Mutating a helical minibinder against an Aeromonas HalX domain-containing protein

A phenylalanine in a loop stood out at the binding site on this target, a HalX domain-containing protein from Aeromonas, because the rest of the site lay on helices. The binder was an 83-residue minibinder with three helices. All structures and binding effects described here were computed, and none was measured.

Target sequence: MEVKDEVRKGLEELEAKAKSNRFEIQEYQATFAEYNELRADFPALEATIDSVLRHTSQEFQTLRGRLAAVEEVMRTLGEGR

Starting binder sequence: SRRKKRRLIKVFKKFLKLSQRQLRKIEEEIEEAEEEGDEELEEKLKERAKALEKVIKLKKKAIAAAEAGDEEKFKETGKELDQ

The two are predicted to dock like this:
């Protein structure tokens, strides 16, 4: 199989980005699990804790969208080789 | 309890580190968009970076307030996050 150096390098860079994003997704998920164990213990602070969770969840959803976009570009480049 | 408070602060610090990593990634993407001349993407990414910087600053304030035992300041930070 022949793949131009430019396409091959592009796919390698995208794969590295996808791998990094998947690692970050796993870290978010683990941290959310720890957070959920603790939130019931601080009822007087619940509003602030929930606010932090909402903004962090937005970061997480943005990261998931970026991974999906990277994976779509990788799939498209792989099909058009 | 003091042990549970320390665990909460540790979790907030983990979220802070994750936010800081995301900011660095966005900054790299901004540089890439500038090099490619993609002005629409560059502007969108800069807006996301500014929003994330505000969240990072407020997470730092919340952590500092929690470490100081300043419950009122901790609650105020939550209100600022929702603005």
């Amino acid at each position: 199989m022949e793949v131009k150096d430019e396409v091959r390098k592009g796919l390698e860079e995208l794969e590295a980005k996808a791998k990094s994003n998947r690692f970050e997704i796993q870290e978010y998920q683990a941290t959310f699990a720890e957070y959920n164990e603790l939130r019931a213990d601080f009822p007087a602070l619940e509003a602030t804790i929930d606010s932090v969770l909402r903004h962090t969840s937005q970061e997480f959803q943005t990261l998931r969208g970026r991974l999906a976009a990277v994976e779509e570009v990788m799939r498209t480049l792989g099909e058009g080789r | 309890s003091r042990r549970k408070k320390r665990r909460l602060i540790k979790v907030f610090k983990k979220f802070l580190k994750l936010s800081q990593r995301q900011l660095r990634k966005i900054e790299e993407e901004i540089e890439e968009a500038e090099e490619e001349g993609d002005e629409e993407l560059e502007e969108k990414l800069k807006e996301r970076a500014k929003a994330l910087e505000k969240v990072i600053k407020l997470k730092k304030k919340a952590i500092a307030a929690a470490e100081a035992g300043d419950e009122e300041k901790f609650k105020e930070t939550g209100k600022e996050l929702d603005q």

The binder's first helix ran from that loop residue, target Phe42, past target Tyr35, Thr31 and Tyr28. Its second helix met target Thr56 and Glu59, and its third followed the target from Leu45 to His55. Each trial mutated the running best, initially the starting binder, and was compared with it.

Trial 1 was Arg7Asp, in the first helix, where the arginine formed a salt bridge with target Glu37 and lay against target Leu38. The variant's predicted engagement with the target remained steady, and the running best was unchanged. Asp7 kept the leucine contact without the salt bridge, suggesting that this charge pair contributed little overall.

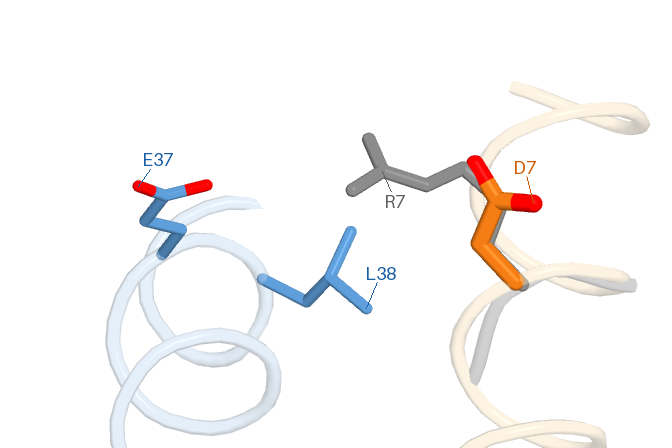
Arg7Asp beside target Glu37 and Leu38, with the old side chain in gray, the new one in orange and target residues in blue. These views use one predicted model apiece and draw its polar contacts as dashes; the text follows the consensus of the predictions, so the two can differ.

Trial 2 was Ala66Met, at a second-helix position with no stable target contact. The prediction was that, if tested, it should come out ahead, and it became the running best. Met66 made no stable contact either. Binder Phe74 gained target Ile49 and binder Lys4 gained target Leu38, while other third-helix contacts lapsed. The larger side chain may have adjusted how the helices sat together, but the contacts did not explain the gain.

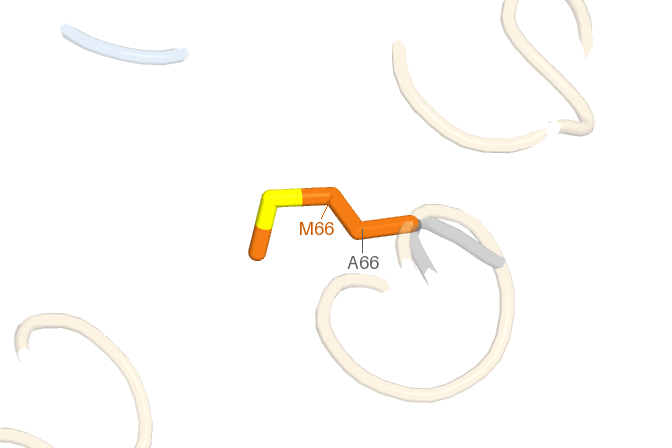
Ala66Met, with no target residue near enough to draw.

Trial 3 combined Leu8Ile/Lys14Arg/Ser19Met/Glu29Phe. On the target, the leucine touched Phe42 and Ile49, the lysine met Thr31 and paired with Glu34, the serine hydrogen-bonded to Glu59, and the glutamate paired with Arg66. The combination greatly worsened predicted binding and was dropped. Arg14 preserved the lysine's contacts, while Ile8 traded target Ile49 for Tyr35 and Leu38. Met19 and Phe29 could not replace the hydrogen bond and salt bridge, a plausible cost, although no mutation was isolated.

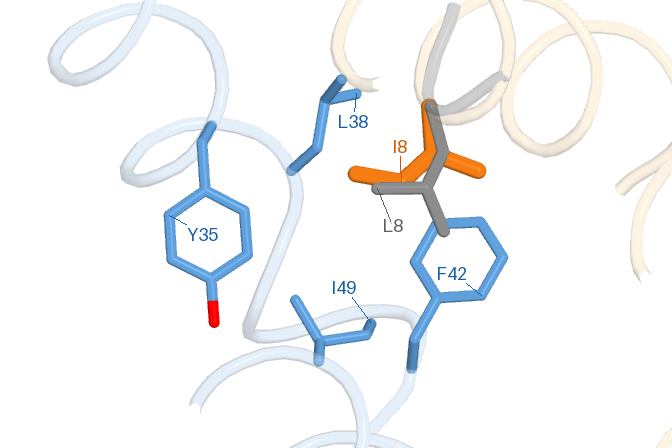
Leu8Ile among target Tyr35, Leu38, Phe42 and Ile49.

Trial 4 was Phe74His/Lys75Arg, in the third helix. The phenylalanine rested on target Leu45, Thr48 and Ile49, and the lysine only grazed that area. With both introduced, the computed affinity held steady, and the running best stayed. Neither new residue kept a stable target contact, so this hydrophobic contact appeared dispensable in this setting.

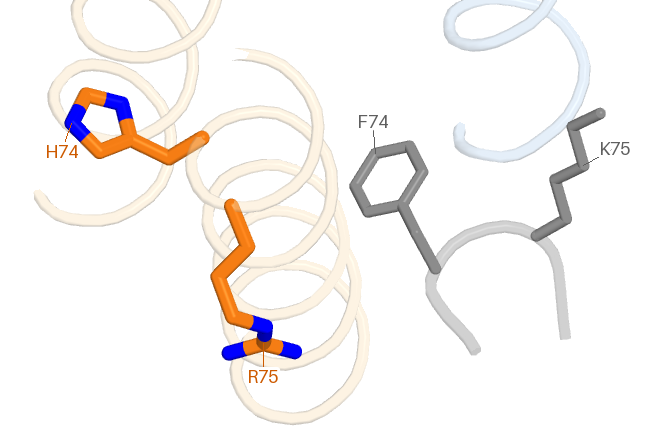
Phe74His/Lys75Arg, with the old binder laid onto the new pose and no target residue near enough to draw.

Trial 5 was Phe15Arg/Lys75Arg. The phenylalanine sat among target Thr31, Phe32, Leu53 and Thr56, while the lysine was peripheral. What the pair did to predicted binding was weaken it severely, and it was discarded. The complex could not be modelled reliably. Since Lys75Arg had been tolerated in trial 4, suspicion fell on Arg15, which would have put a charge into a largely nonpolar pocket.

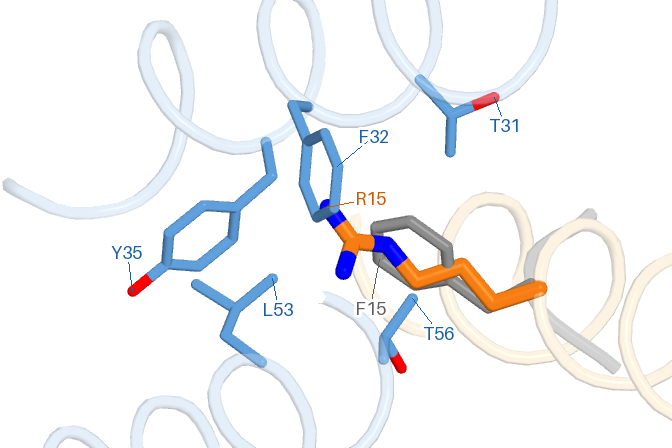
Phe15Arg, laid onto the earlier design's pose, with target Thr31, Phe32, Tyr35, Leu53 and Thr56.

Trial 6 was Phe12Val, replacing a first-helix ring that leaned on target Ile49 and Val52. The variant's predicted engagement faded, so it was not kept. Val12 had no stable target contact and was probably too short to reach this hydrophobic patch.

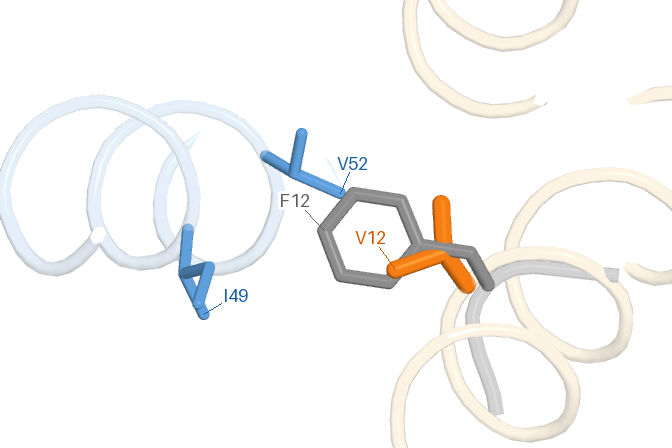
Phe12Val opposite target Ile49 and Val52.

Trial 7 combined Leu18Tyr/Glu29Gln/Lys59Met/Phe74Tyr. On the target, the leucine touched Glu27 and Tyr28, the glutamate paired with Arg66, the lysine bonded to Thr56 and Glu59, and the phenylalanine covered Leu45, Thr48 and Ile49. If tested, it was expected to finish far behind the running best, and it was set aside. Tyr18 reached target Tyr28 and Phe60, and Met59 found target Val52, but Tyr74 lost contact. The neutral Gln29 and Met59 gave up their salt bridges, which may have outweighed the new packing, though the effects could not be separated.

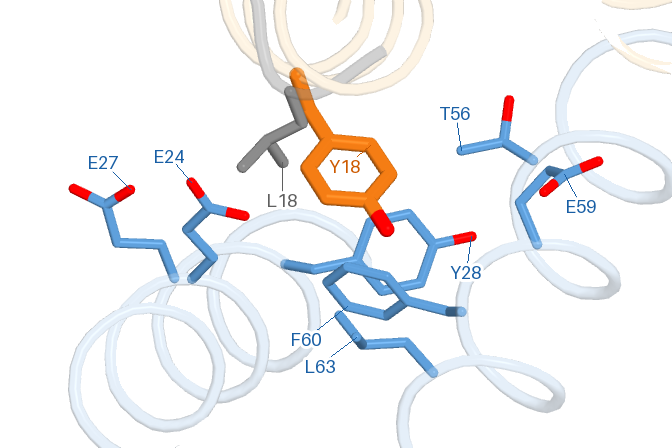
Leu18Tyr with target Glu24, Glu27, Tyr28, Thr56, Glu59, Phe60 and Leu63.

Trial 8 was Phe12Tyr, again at the ring facing target Ile49 and Val52. This mutation tended to leave predicted binding alone and was not adopted. Tyr12 kept target Val52 and exchanged Ile49 for Tyr35. Set beside the valine result, this suggested that the position needed reach and could accommodate a hydroxyl.

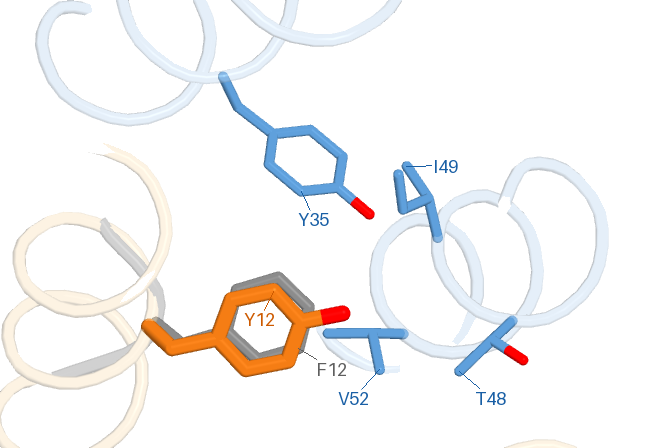
Phe12Tyr with target Tyr35, Thr48, Ile49 and Val52.

Trial 9 was Phe15Met, in the pocket lined by target Thr31, Phe32, Leu53 and Thr56. With methionine introduced, the modelled affinity stayed about level, and the running best kept its phenylalanine. Met15 touched both threonines and target Tyr35. A flexible nonpolar chain apparently served as well as an aromatic ring.

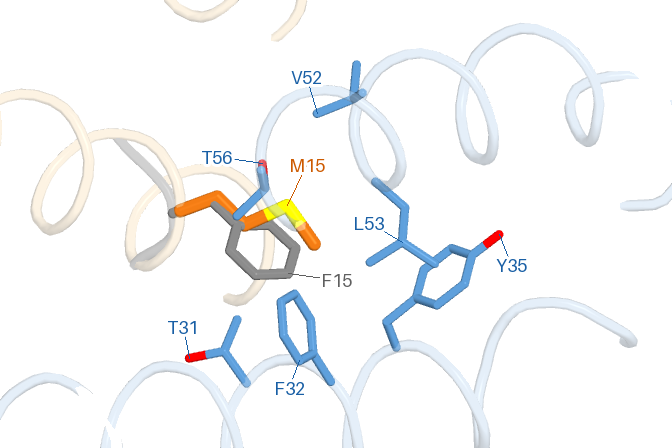
Phe15Met among target Thr31, Phe32, Tyr35, Val52, Leu53 and Thr56.

Trial 10 was Arg7Gln/Leu81Thr. The arginine met target Glu37 and Leu38, while the third-helix leucine touched target Val52 and His55, with a backbone hydrogen bond to the latter. Their predicted effect on binding was to strengthen it, and both entered the running best. Gln7 kept only target Leu38, Thr81 lay against target Ser51 and Val52, and binder Leu8 gained target Tyr35 and Leu38. Closer seating of the first helix may have helped, but neither mutation could be credited alone.

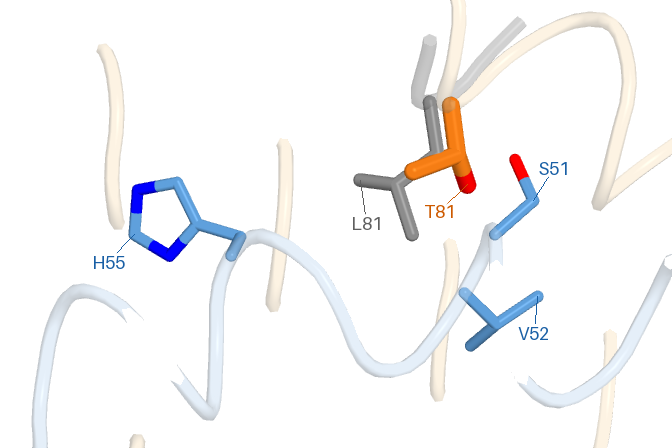
Leu81Thr beside target Ser51, Val52 and His55.

Trial 11 was Lys75His, where the lysine brushed target Ala44, Leu45 and Thr48. The variant's computed engagement declined, and the lysine stayed. His75 only skimmed target Thr48, while binder Leu8, Glu71 and Thr81 lost target Ile49, Leu45 and Val52, respectively. Since arginine had been tolerated alongside Phe74His, a long, positive side chain may have suited this position for indirect reasons.

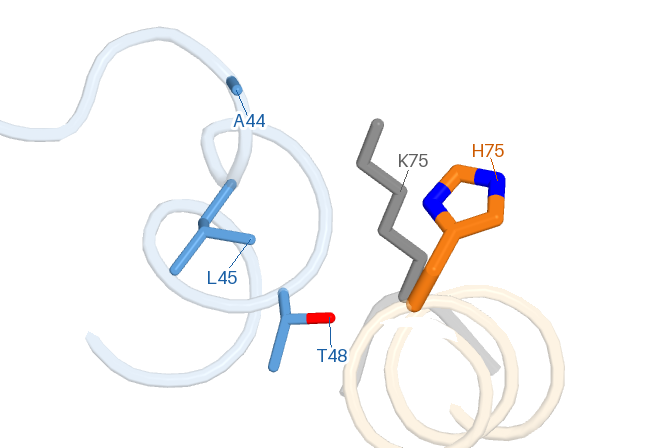
Lys75His near target Ala44, Leu45 and Thr48.

Trial 12 was Arg6Met/Gln7Arg. The arginine had no stable target contact, and the glutamine touched target Leu38. If tested, the pair was predicted to fall behind the running best, so it was dropped. Met6 stayed off the target, and Arg7 restored the salt bridge to target Glu37. As in trial 1, that bridge showed no evident benefit, though either mutation could have caused the decline.

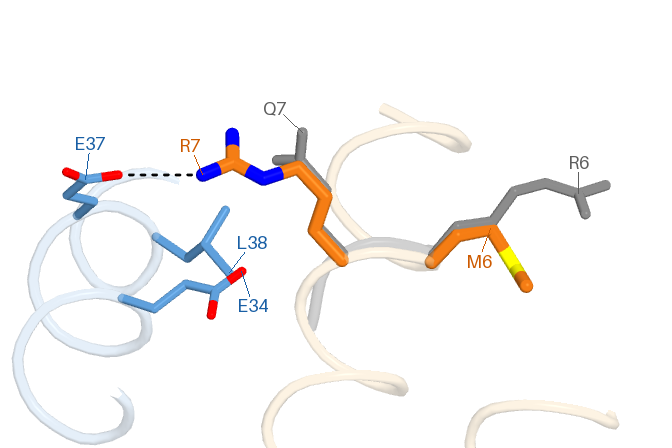
Arg6Met/Gln7Arg with target Glu34, Glu37 and Leu38.

Trial 13 combined Phe15Tyr/Arg21Tyr/Glu29Leu/Leu52His. The phenylalanine filled its pocket, the arginine paired with target Glu24 and Glu27, the glutamate paired with target Arg66, and the leucine grazed target Glu59. This set sharply worsened predicted binding and was rejected. No trustworthy pose emerged. Burying a hydroxyl and removing salt bridges were both possible costs, but neither could be confirmed.

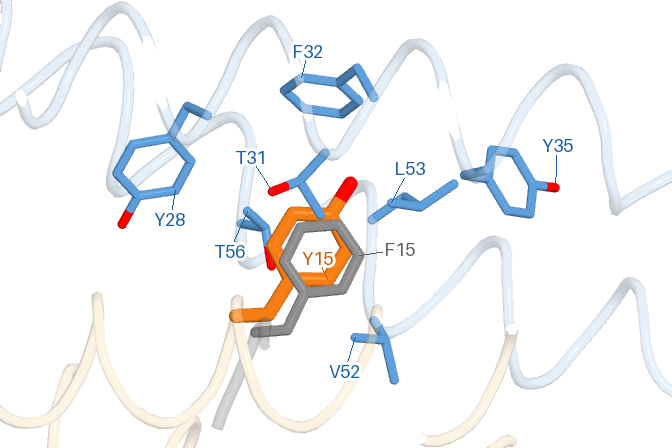
Phe15Tyr with target Tyr28, Thr31, Phe32, Tyr35, Val52, Leu53 and Thr56.

Trial 14 combined Lys14Gln/Glu71Asp/Phe74His/Lys75Tyr. Binder Lys14 touched target Thr31 and paired with target Glu34, and the other three lay around target Leu45. With these introduced, the predicted affinity fell steeply, and the running best stood. Gln14 kept the threonine but lost the salt bridge, and none of the new third-helix residues held a stable contact. Phe74His had been tolerated earlier, so the other mutations, or the accumulated losses, were likelier causes.

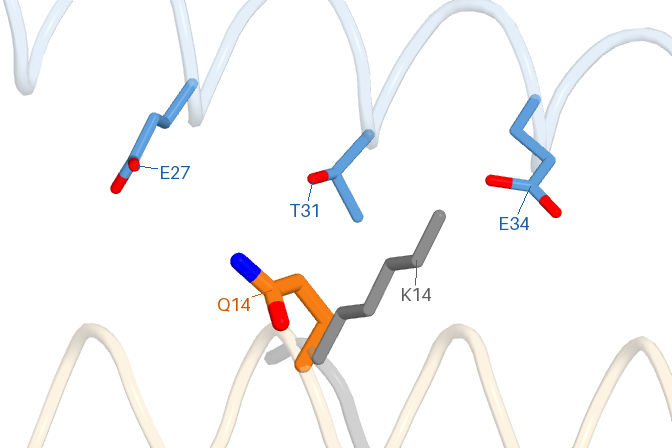
Lys14Gln facing target Glu27, Thr31 and Glu34.

Trial 15 combined Val55Lys/Gly78Ala/Thr81Leu/Asp82Glu. On the target, the valine touched His55, the glycine's backbone bonded to Ser51, the threonine met Ser51 and Val52, and the aspartate bonded to Ser51 and Arg54. What these did to modelled binding was strengthen it, and all were carried forward. Lys55 kept target His55, Ala78 made only light contact, and Leu81 rested on target Val52. The longer Glu82 retained both polar bonds while also lying against those partners, and binder Lys59 gained a hydrogen bond to target His55. Added packing and alanine's preference for helices may have contributed, but their shares were unknown.

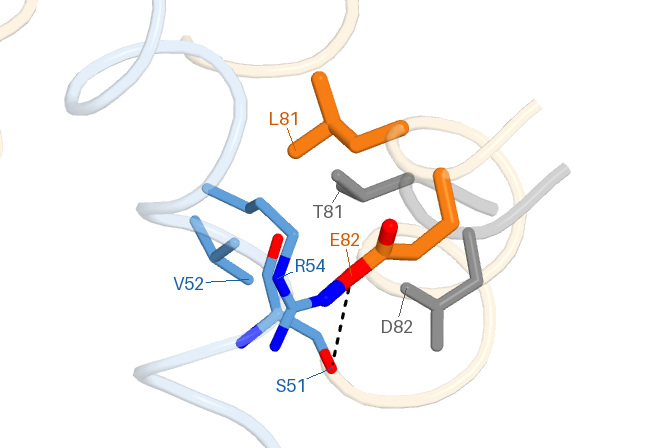
Thr81Leu and Asp82Glu with target Ser51, Val52 and Arg54.

Trial 16 was Ala78Val, where the alanine lightly touched target Thr48, Ser51 and Val52. The variant's predicted engagement faded markedly, and the alanine was retained. Val78 pressed on target Thr48 and Val52, while binder Leu8, Phe12 and Phe15 lost target Tyr35, Leu53 and Tyr28, respectively. The branched side chain probably acted as a wedge where only glycine or alanine had fitted comfortably.

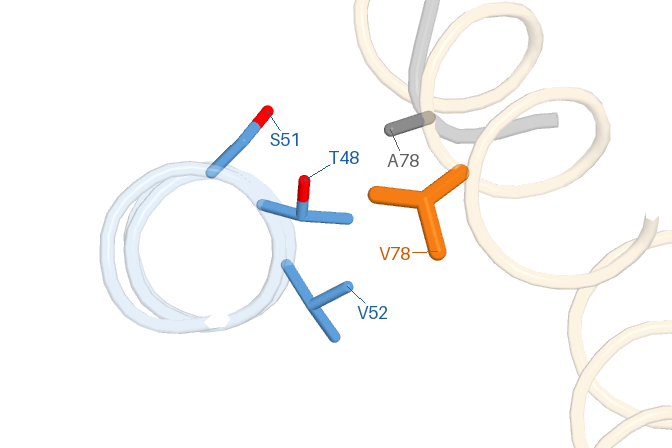
Ala78Val against target Thr48, Ser51 and Val52.

Trial 17 was Lys59Glu. This second-helix lysine hydrogen-bonded to target His55 and Thr56 and formed a salt bridge with target Glu59. If tested, the variant was expected to trail the running best by a wide margin, and it was discarded. The new glutamate kept only target Thr56, and binder Ser19 lost its bond to target Glu59, although binder Arg48 paired with that residue. Turning attraction into repulsion was the likely cause, and trial 7 had also removed this positive charge.

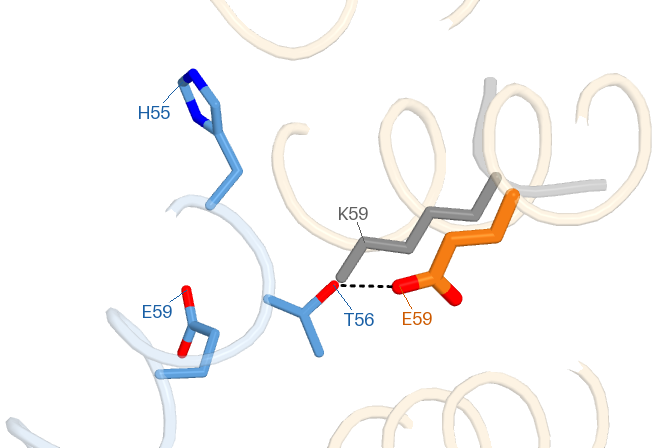
Lys59Glu with target His55, Thr56 and Glu59.

Trial 18 combined Leu8Val/Phe12Met/Arg21Phe/Phe74Gln. On the target, the leucine touched Tyr35, Leu38 and Phe42, and the arginine paired with Glu27. Binder Phe12 met target Ile49 and Leu53, and binder Phe74 met target Thr48, Ile49 and Val52. The combination greatly worsened computed binding and was not kept. Val8 lost both aromatic partners, Met12 still reached target Ile49, Phe21 touched target Glu24 without a salt bridge, and Gln74 kept only a backbone bond to target Thr48. Thinner packing and the lost charge pair may have acted together.

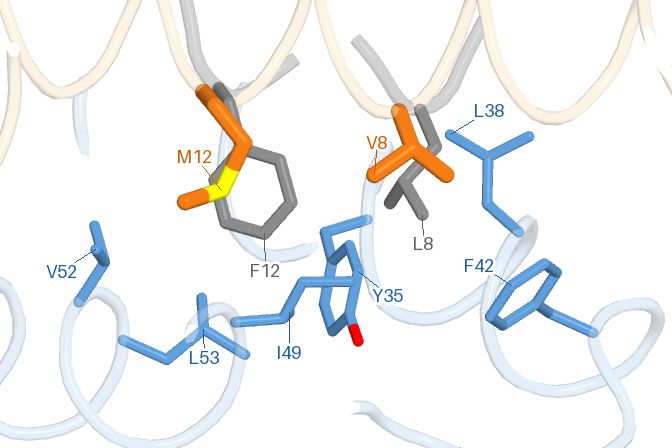
Leu8Val and Phe12Met with target Tyr35, Leu38, Phe42, Ile49, Val52 and Leu53.

The best design overall came from trial 15. It carried Arg7Gln/Val55Lys/Ala66Met/Gly78Ala/Asp82Glu, with position 81 back to leucine. It was predicted to bind far better than the starting binder, and its interface was modelled with confidence.

Final binder sequence: SRRKKRQLIKVFKKFLKLSQRQLRKIEEEIEEAEEEGDEELEEKLKERAKALEKKIKLKKKAIAAMEAGDEEKFKETAKELEQ

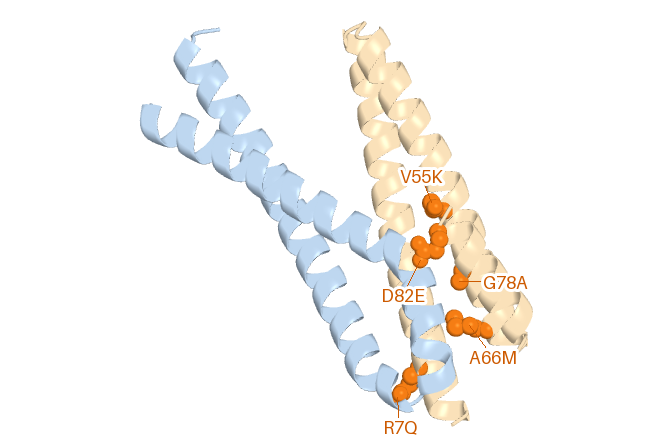
The whole final complex, with the target in pale blue, the binder in pale orange and side chains that differ from the start as orange spheres.

The predictions favored a hydrophobic stripe along the binder's first helix. Position 15 suited phenylalanine or methionine in the pocket around target Thr31, Phe32 and Thr56, and position 12 needed the reach of phenylalanine or tyrosine near target Ile49 and Val52. Binder Leu8 covered target Tyr35, Leu38 and Phe42, though it was never mutated alone.

Around that stripe, the predictions favored lysine at binder position 59, facing target Glu59, and a small residue at 78. The best design also paired binder Lys14, Arg21 and Glu82 with target Glu34, Glu27 and Arg54, on less direct evidence, and needed no salt bridge to target Glu37. Its Met66 helped without stable target contact. The choices to avoid were valine at binder positions 12 and 78, glutamate at 59, histidine at 75 and, most likely, a buried charge at 15.